Researcher: What surface does the binder cover on this target, the large ribosomal subunit protein bL9 from Candidatus Tagabacteria? The binder is a 75-residue minibinder.

The target sequence is: MKIILLQDVPGVGKKWEVKQEKGGYGRNYLLARNLAILATPNALKDAELKQKQEIQKRALHEDLFGKSLESLKDSVIVIERKANEKGHLFDGVDVKEIAGLLEEKLKGEISPDYIQLEKPIKEIGRHEITIQKGDSKASFMIEIKVKEN

The starting design is: SSGAEAAEDEETLEAFADAFREMLRNVSRREARRRLRRLARLQYGPSQRRRADAMARRVRRKVFAEAGEEDDGDD

Co-folded model of the target and the binder:
């Protein structure tokens, strides 16, 4: 008898996956614990629809993230900092701070890991920053201005 | 057509019957009845509780009739 998983089960399968369980032991365990249901005709149709919806949801999420990154194209994020007379910052701007500013601007979660920055920015002026998550990549400008006392 | 719907209903009944026969091999009749009811309710969801309970009754009647037994439901 085939069953459909209602959640991820380590060693058995993924949510909504149709499984042919060996013997009654494994099947009874999964059914008794509400981890699976019978692969009836209606349940199979529902599971296939839900799998398709999950795939489409993930694709839409990636597309919306990419479009959010494109909205940065003509934007400049302004940061005020104390600097010396030669324009060198006393405290550099790191990926954590940049991520926070992006989260506020894009109304979404941005991991510092997505930001391509080898060293904190230590000079005033305009700096181009690259952000990448998977296949989604964009560049935007940060302008660091001197903070007046 | 009602013929396709009747065939689907019969396939569903047989799937539950197979599961119930296996339950009866592993646990008491009382526990098997409880597990069957719970599985049917999980399968159909809360919006179809009446259909779930009806299916559980059909399954018990089918399986016990095949064994020459009665589904008294008192256990």
């Amino acid at each position: 008898m085939k069953i459909i998983l209602l959640q991820d089960v380590p060693g058995v399968g993924k949510k909504w996956e149709v499984k042919q369980e060996k013997g009654g032991y494994g099947r009874n365990y999964l059914l008794a614990r509400n981890l699976a249901i019978l692969a009836t005709p209606n349940a199979l149709k529902d599971a296939e629809l839900k799998q398709k919806q999950e795939i489409q949801k993930r694709a839409l999420h990636e597309d919306l993230f990419g479009k959010s990154l494109e909205s940065l194209k003509d934007s400049v994020i302004v940061i005020e900092r104390k600097a010396n007379e030669k324009g060198h910052l006393f405290d550099g701007v790191d990926v954590k701070e940049i991520a926070g500013l992006l989260e506020e601007k894009l109304k979404g979660e941005i991991s510092p890991d997505y930001i391509q920055l080898e060293k904190p920015i230590k000079e005033i002026g305009r700096h181009e920053i690259t952000i990448q998550k998977g296949d989604s990549k964009a560049s935007f400008m940060i302008e660091i201005k001197v903070k007046e006392n | 057509s009602s013929g396709a719907e009747a065939a689907e209903d019969e396939e569903t009944l047989e799937a539950f019957a197979d599961a119930f026969r296996e339950m009866l091999r592993n646990v008491s009749r009382r526990e098997a009845r409880r597990r069957l009811r719970r599985l049917a309710r999980l399968q159909y969801g809360p919006s179809q509780r009446r259909r779930a309970d009806a299916m559980a009754r059909r399954v018990r009647r089918k399986v016990f009739a095949e064994a020459g037994e009665e589904d008294d439901g008192d256990d």

Modeller: Two binder helices lie across target M1 and L6, the helical stretch around N28, L31 and A32, and the strand carrying I37 and L38, reaching as far as T40 and P41. All structures and binding changes here are a computational model's predictions, and none is an experimental observation.

Researcher: What happens with binder edits F16→S, D18→I, R35→W and Q43→F together?

Modeller: The modelled interface deteriorates sharply, and the binder has no reliable placement. Originally, F16 rests on target L38, D18 grazes target M1, R35 lies against target A32, and Q43 hydrogen-bonds to target T40 and the L38 backbone. Any of the four edits could be responsible, and none is kept.

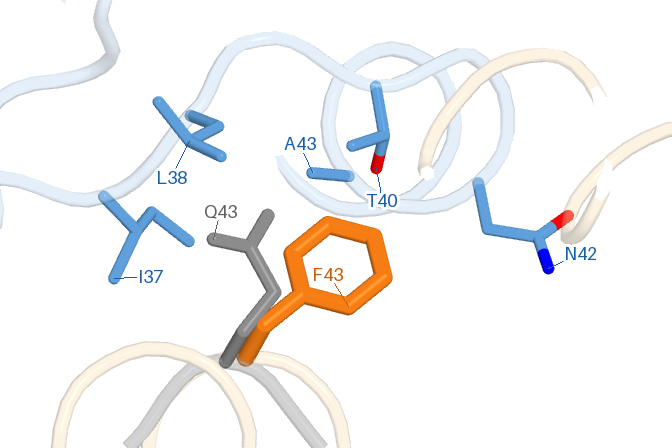
Q43→F is laid onto the earlier pose near target I37, L38 and T40, with the old side chain gray, the new one orange and target residues blue. Dashes in these pictures mark polar contacts in a single prediction; a bond that most other predictions lack is treated as absent in the text.

Researcher: And F16→V alone, in the first helix?

Modeller: This is expected to enhance affinity, and it becomes the best design so far. The smaller valine only brushes target L38, and the binder shifts. Binder E8 leaves target P41 to hydrogen-bond with T40, binder E11 moves from P41 to M1, and binder T12 comes off T40. The benefit may come from this repositioning, since position 16 itself makes less contact.

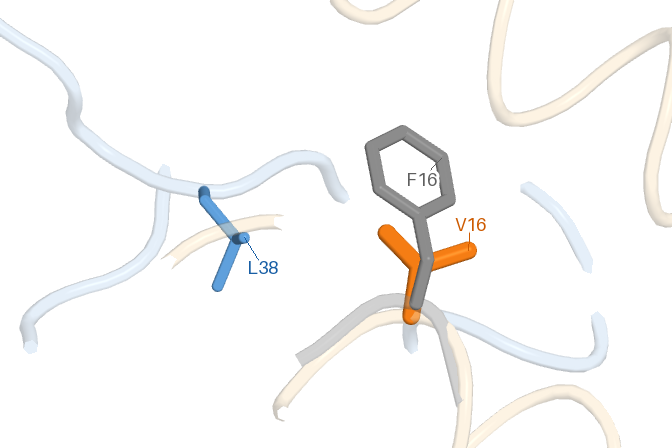
F16→V is shown beside target L38, with the old binder laid onto the new pose.

Researcher: With that valine in place, what does E8→Q do?

Modeller: The predicted effect is neutral. The uncharged glutamine gives up the hydrogen bond to target T40 and leans on target P41 instead, which suggests that the bond is dispensable. E8 stays.

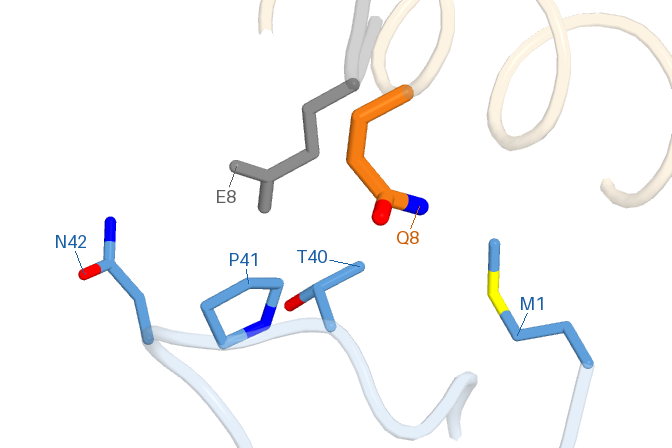
E8→Q is shown with target M1, T40 and P41.

Researcher: How does D18→P fare, in the same helix?

Modeller: The modelled interface is about as good as before. The aspartate skims target R27 and N28, and the proline skims only N28. Proline often strains a helix, but no clear cost appears here. The edit is not adopted.

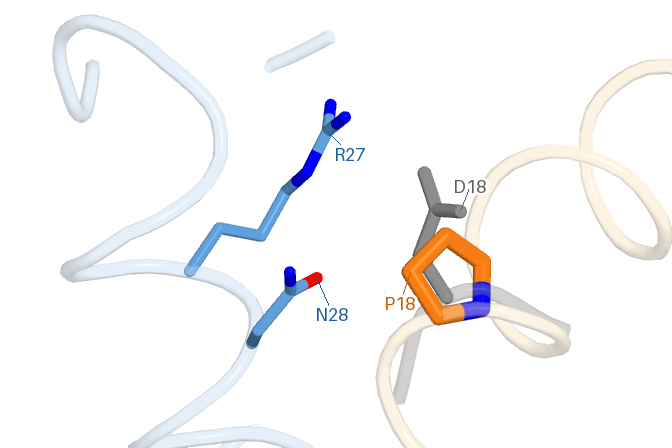
D18→P is shown near target R27 and N28.

Researcher: What about R38→K in the binder's second helix?

Modeller: By the model, it is about equally likely to bind, so the arginine stays. Both long, positively charged side chains lie against target N34, and that contact apparently does not need arginine's guanidinium group.

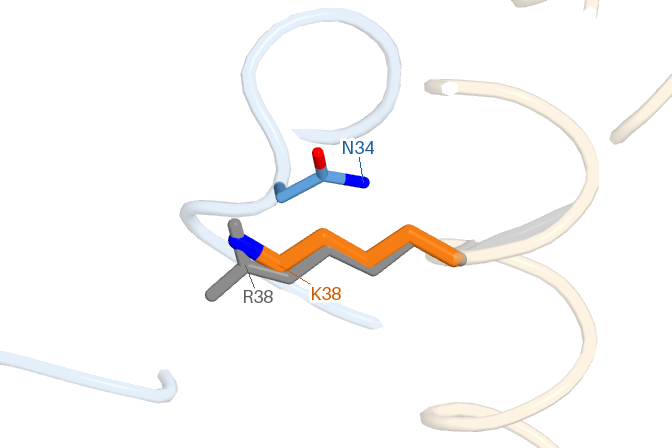
Binder R38→K is shown beside target N34.

Researcher: What comes of combining T12→I, A15→L, V16→F and A17→S?

Modeller: The modelled interface improves, and all four carry forward in the best design so far. I12 touches target L38 and T40, where the threonine touched only L38. L15 sits on L38 as the alanine did, the restored F16 presses on it more fully than valine, and position 17 has no consistent contact either way. Binder R35 gains a hydrogen bond to the target A32 backbone, while binder E8 loses its bond to T40 and binder L42 leaves target N34.

Larger nonpolar side chains plausibly bury target L38 better, though no single edit can take the credit. Since replacing F16 helps in the starting design, its value may depend on its neighbours.

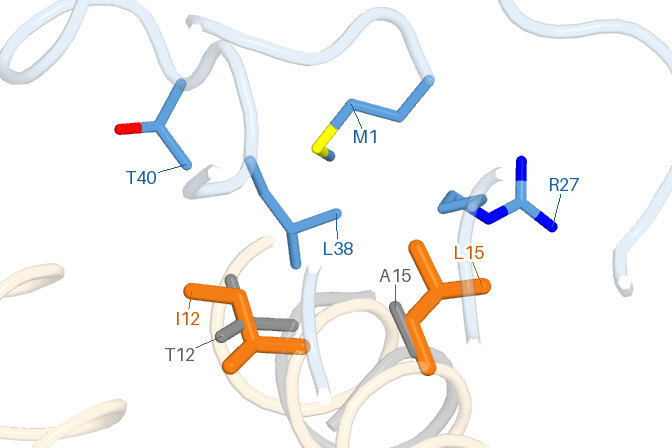
A15→L and T12→I are shown with target M1, R27, L38 and T40.

Researcher: From there, what does R35→T do in the second helix?

Modeller: It is expected to reduce affinity greatly, and no dependable pose emerges. R35 hydrogen-bonds to the backbone of target A32, and its own backbone bonds to target N34. Threonine is probably too short to replace arginine at the end of this target helix, and its branching is less suited to the binder's helix. R35 stays.

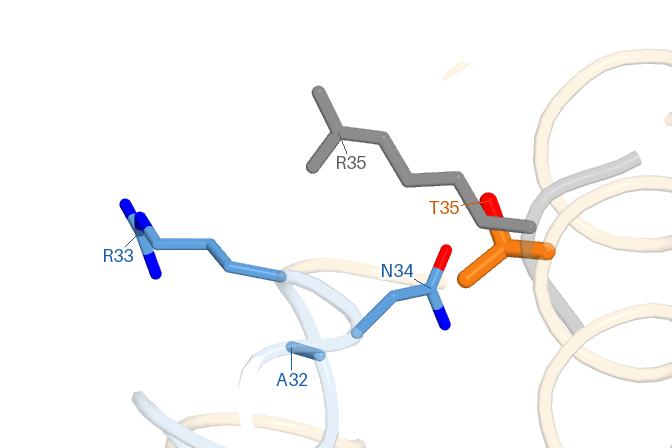
R35→T is laid onto the earlier pose beside target A32, R33 and N34.

Researcher: And Q43→F on its own?

Modeller: The predicted effect is negative. Binder Q43 lies against target L38 and hydrogen-bonds to its backbone, which a phenyl ring cannot do. The binder takes a different pose, with F43 against target Q53, Q56 and K57 and its backbone bonded to Q53. The glutamine seems to help hold the binder on the strand, and it is retained.

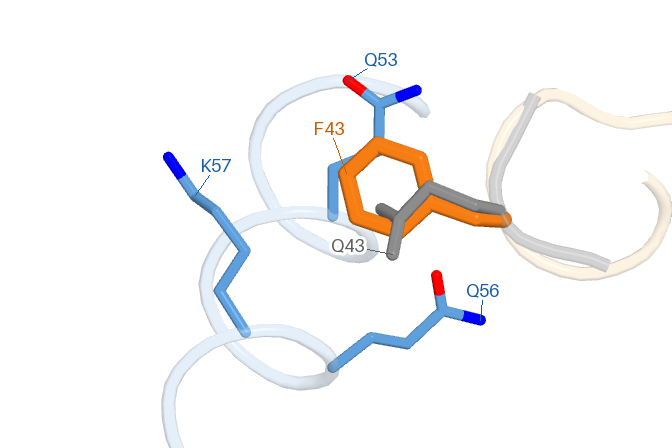
Q43→F is shown with target Q53, Q56 and K57, with the old binder laid onto the new pose.

Researcher: How about E11→L, D18→Q, A19→M and L39→H as a set?

Modeller: That design is far less likely to bind, by the model, and has no trustworthy placement. Beforehand, binder E11 contacts target M1, D18 grazes target N28, and A19 and L39 both meet target L31. A bulkier methionine or a more polar histidine could upset the nonpolar fit around L31, but this design cannot separate the causes. The set is dropped.

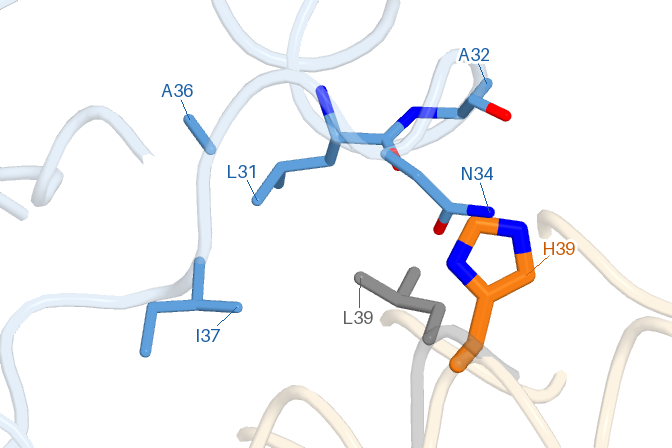
L39→H is shown with target L31, A32, N34, A36 and I37.

Researcher: What does E22→N change in the first helix?

Modeller: Predicted affinity is essentially unchanged. The glutamate touches target N28 and A32 and forms a salt bridge with target R33, whereas the shorter, neutral asparagine keeps only the A32 contact. The salt bridge therefore seems to add little, although E22 remains.

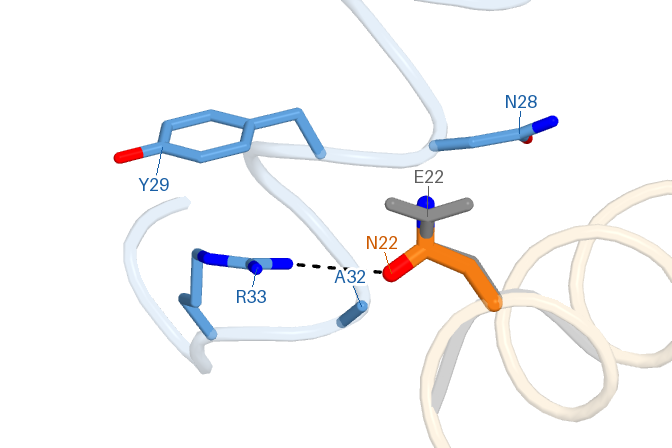
E22→N is shown with target N28, A32 and R33.

Researcher: And E8→L?

Modeller: The modelled interface holds level, so the edit is not kept. Leucine rests on target T40 just as glutamate does. Together with the glutamine result, this suggests that neither charge nor polarity matters much at this end of the site.

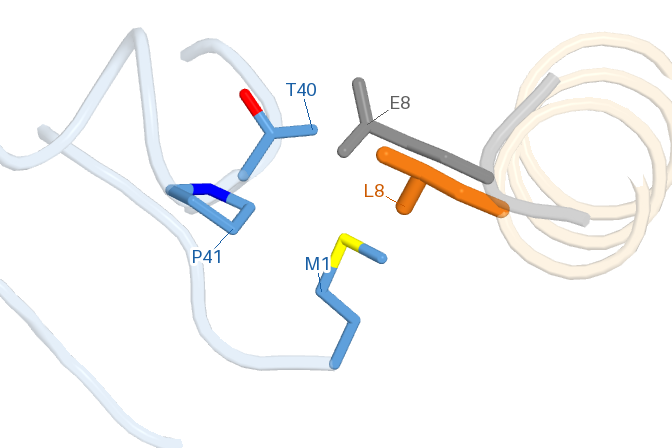
E8→L is shown with target M1, T40 and P41.

Researcher: What about E11→L by itself?

Modeller: The predicted effect is strongly negative, with no reliable pose. Binder E11 lies against target M1, and leucine might seem a natural partner for methionine, so that contact does not explain the loss. This edit could alone account for the decline of the earlier set containing it. E11 stays.

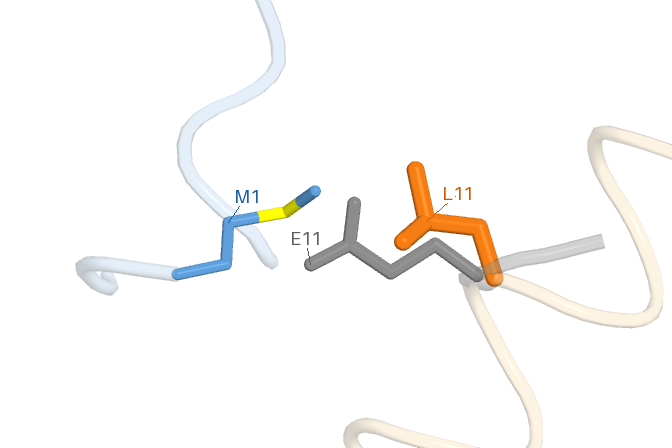
E11→L is laid onto the earlier pose beside target M1.

Researcher: How do binder edits E8→A, E22→S, R38→F and L39→V do together?

Modeller: They are expected to reduce affinity severely, and the binder's position becomes uncertain. The original residues touch target T40, the N28, A32 and R33 patch, N34 and L31, respectively. Positions 8 and 22 tolerate other edits, so I suspect the shorter valine near L31 or the aromatic ring near N34, but neither is isolated. None carries forward.

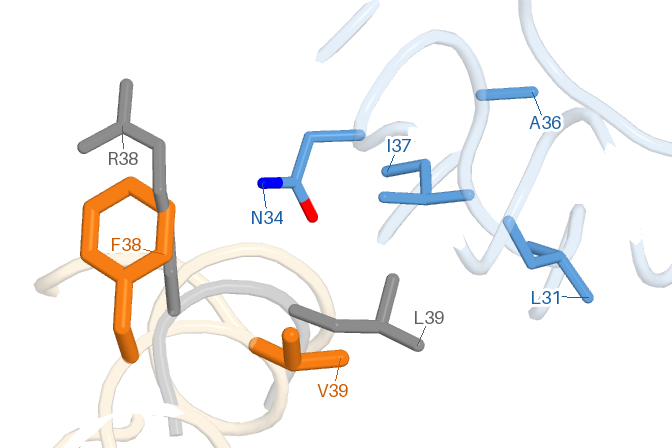
Binder L39→V and R38→F are shown with target L31, N34, A36 and I37.

Researcher: What is the result of D18→A?

Modeller: It makes no real difference to the modelled interface. Alanine, like aspartate, has only a glancing contact with target N28, so the carboxylate appears to contribute little. The best design so far stands.

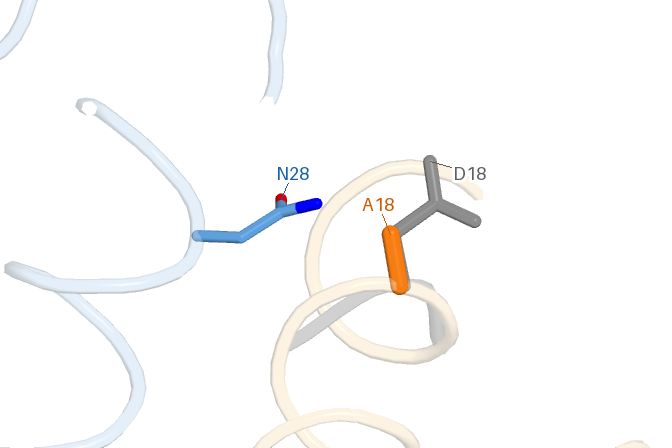
D18→A is shown beside target N28.

Researcher: And I12→W?

Modeller: The modelled interface deteriorates greatly. Tryptophan keeps isoleucine's contacts with target L38 and T40 and also reaches target M1. However, binder E8 comes off T40, binder E11 comes off M1, and binder R35 loses its bond to the target A32 backbone. The large ring probably crowds its neighbours and disturbs how the binder sits. I12 is retained.

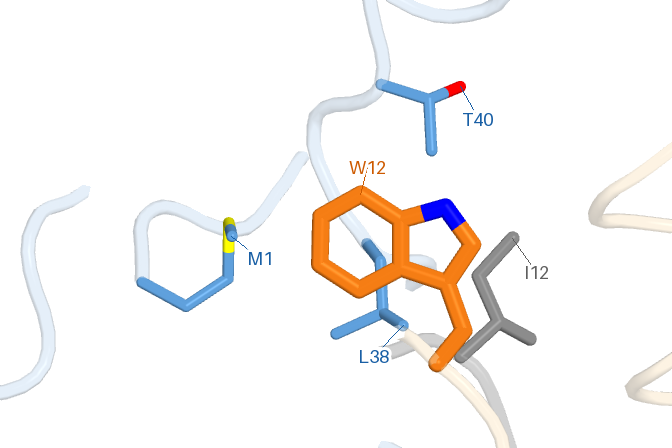
I12→W is shown with target M1, L38 and T40.

Researcher: What happens with E8→N, E11→G, D18→E and R35→Y?

Modeller: By the model, the design is much less likely to bind, and it finds no convincing pose. Glycine removes the side chain that meets target M1 and can weaken a helix, while tyrosine replaces the arginine bonded to target A32. Both positions are sensitive to single edits, making them likelier causes than position 8 by target T40 or position 18 by target N28. All four are discarded.

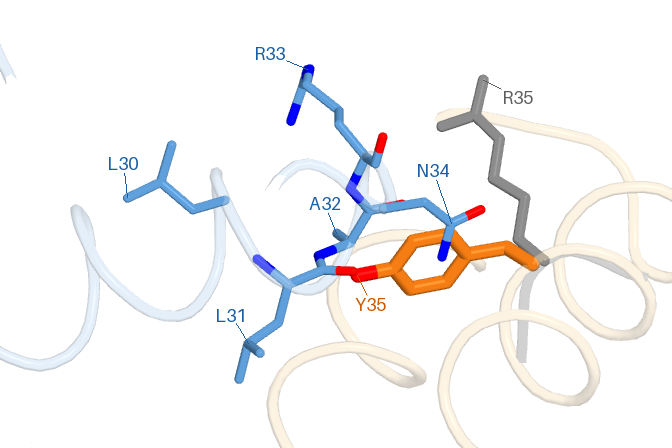
R35→Y is laid onto the earlier pose near target L31, A32, R33 and N34.

Researcher: How does D18→K fare?

Modeller: The predicted effect is negligible, and D18 stays. Despite the reversed charge, lysine skims target N28 as aspartate does. Binder R35 also loses its bond to the target A32 backbone, so that bond alone probably does not explain why the arginine matters.

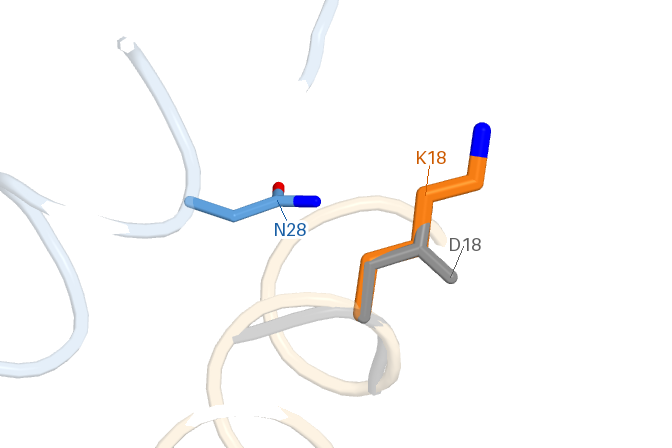
D18→K is shown beside target N28.

Researcher: And E11→R?

Modeller: Affinity is expected to stay about the same, so the edit is not adopted. Arginine keeps the contact with target M1, which binder L15 now touches too. Since glutamate and arginine both fit and leucine does not, this position may favor a long, charged side chain of either sign.

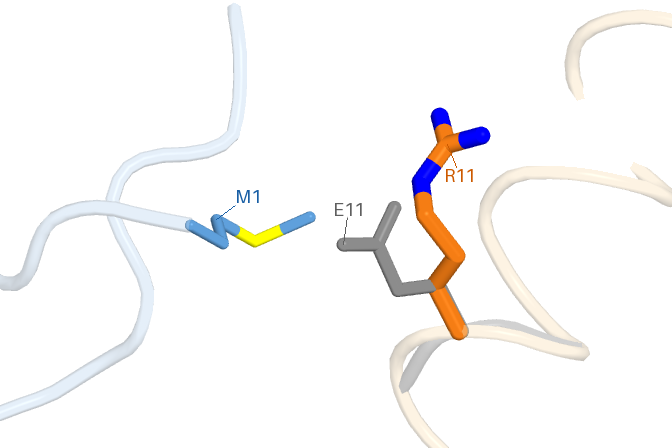
E11→R is shown beside target M1.

Researcher: Which design is best overall?

Modeller: It is the one made with T12→I, A15→L, V16→F and A17→S. With F16 restored, it differs from the start only at positions 12, 15 and 17. Its modelled interface is far better than the starting one and is predicted with confidence.

Its sequence is: SSGAEAAEDEEILELFSDAFREMLRNVSRREARRRLRRLARLQYGPSQRRRADAMARRVRRKVFAEAGEEDDGDD

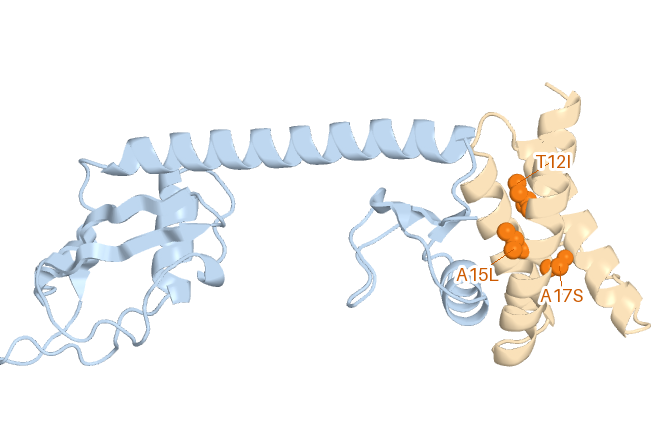
The final complex is shown with the target pale blue, the binder pale orange and the side chains that differ from the start as orange spheres.

Researcher: So what does this target want from a binder?

Modeller: The predictions favor nonpolar cover for target L38, supplied as a group by binder I12, L15 and F16. Binder A19 and L39 meet target L31, M23 meets target A32 and L42 meets target L6, though none is tested singly. Around this core, they favor glutamine at binder position 43 to bond with the strand's backbone, arginine at 35 beside target A32 and N34, and a long, charged residue at 11 against target M1.

Binder positions 8, 18 and 22 tolerate the single edits tried, and 38 accepts lysine. The predictions argue against tryptophan at 12, leucine at 11, threonine at 35 and phenylalanine at 43.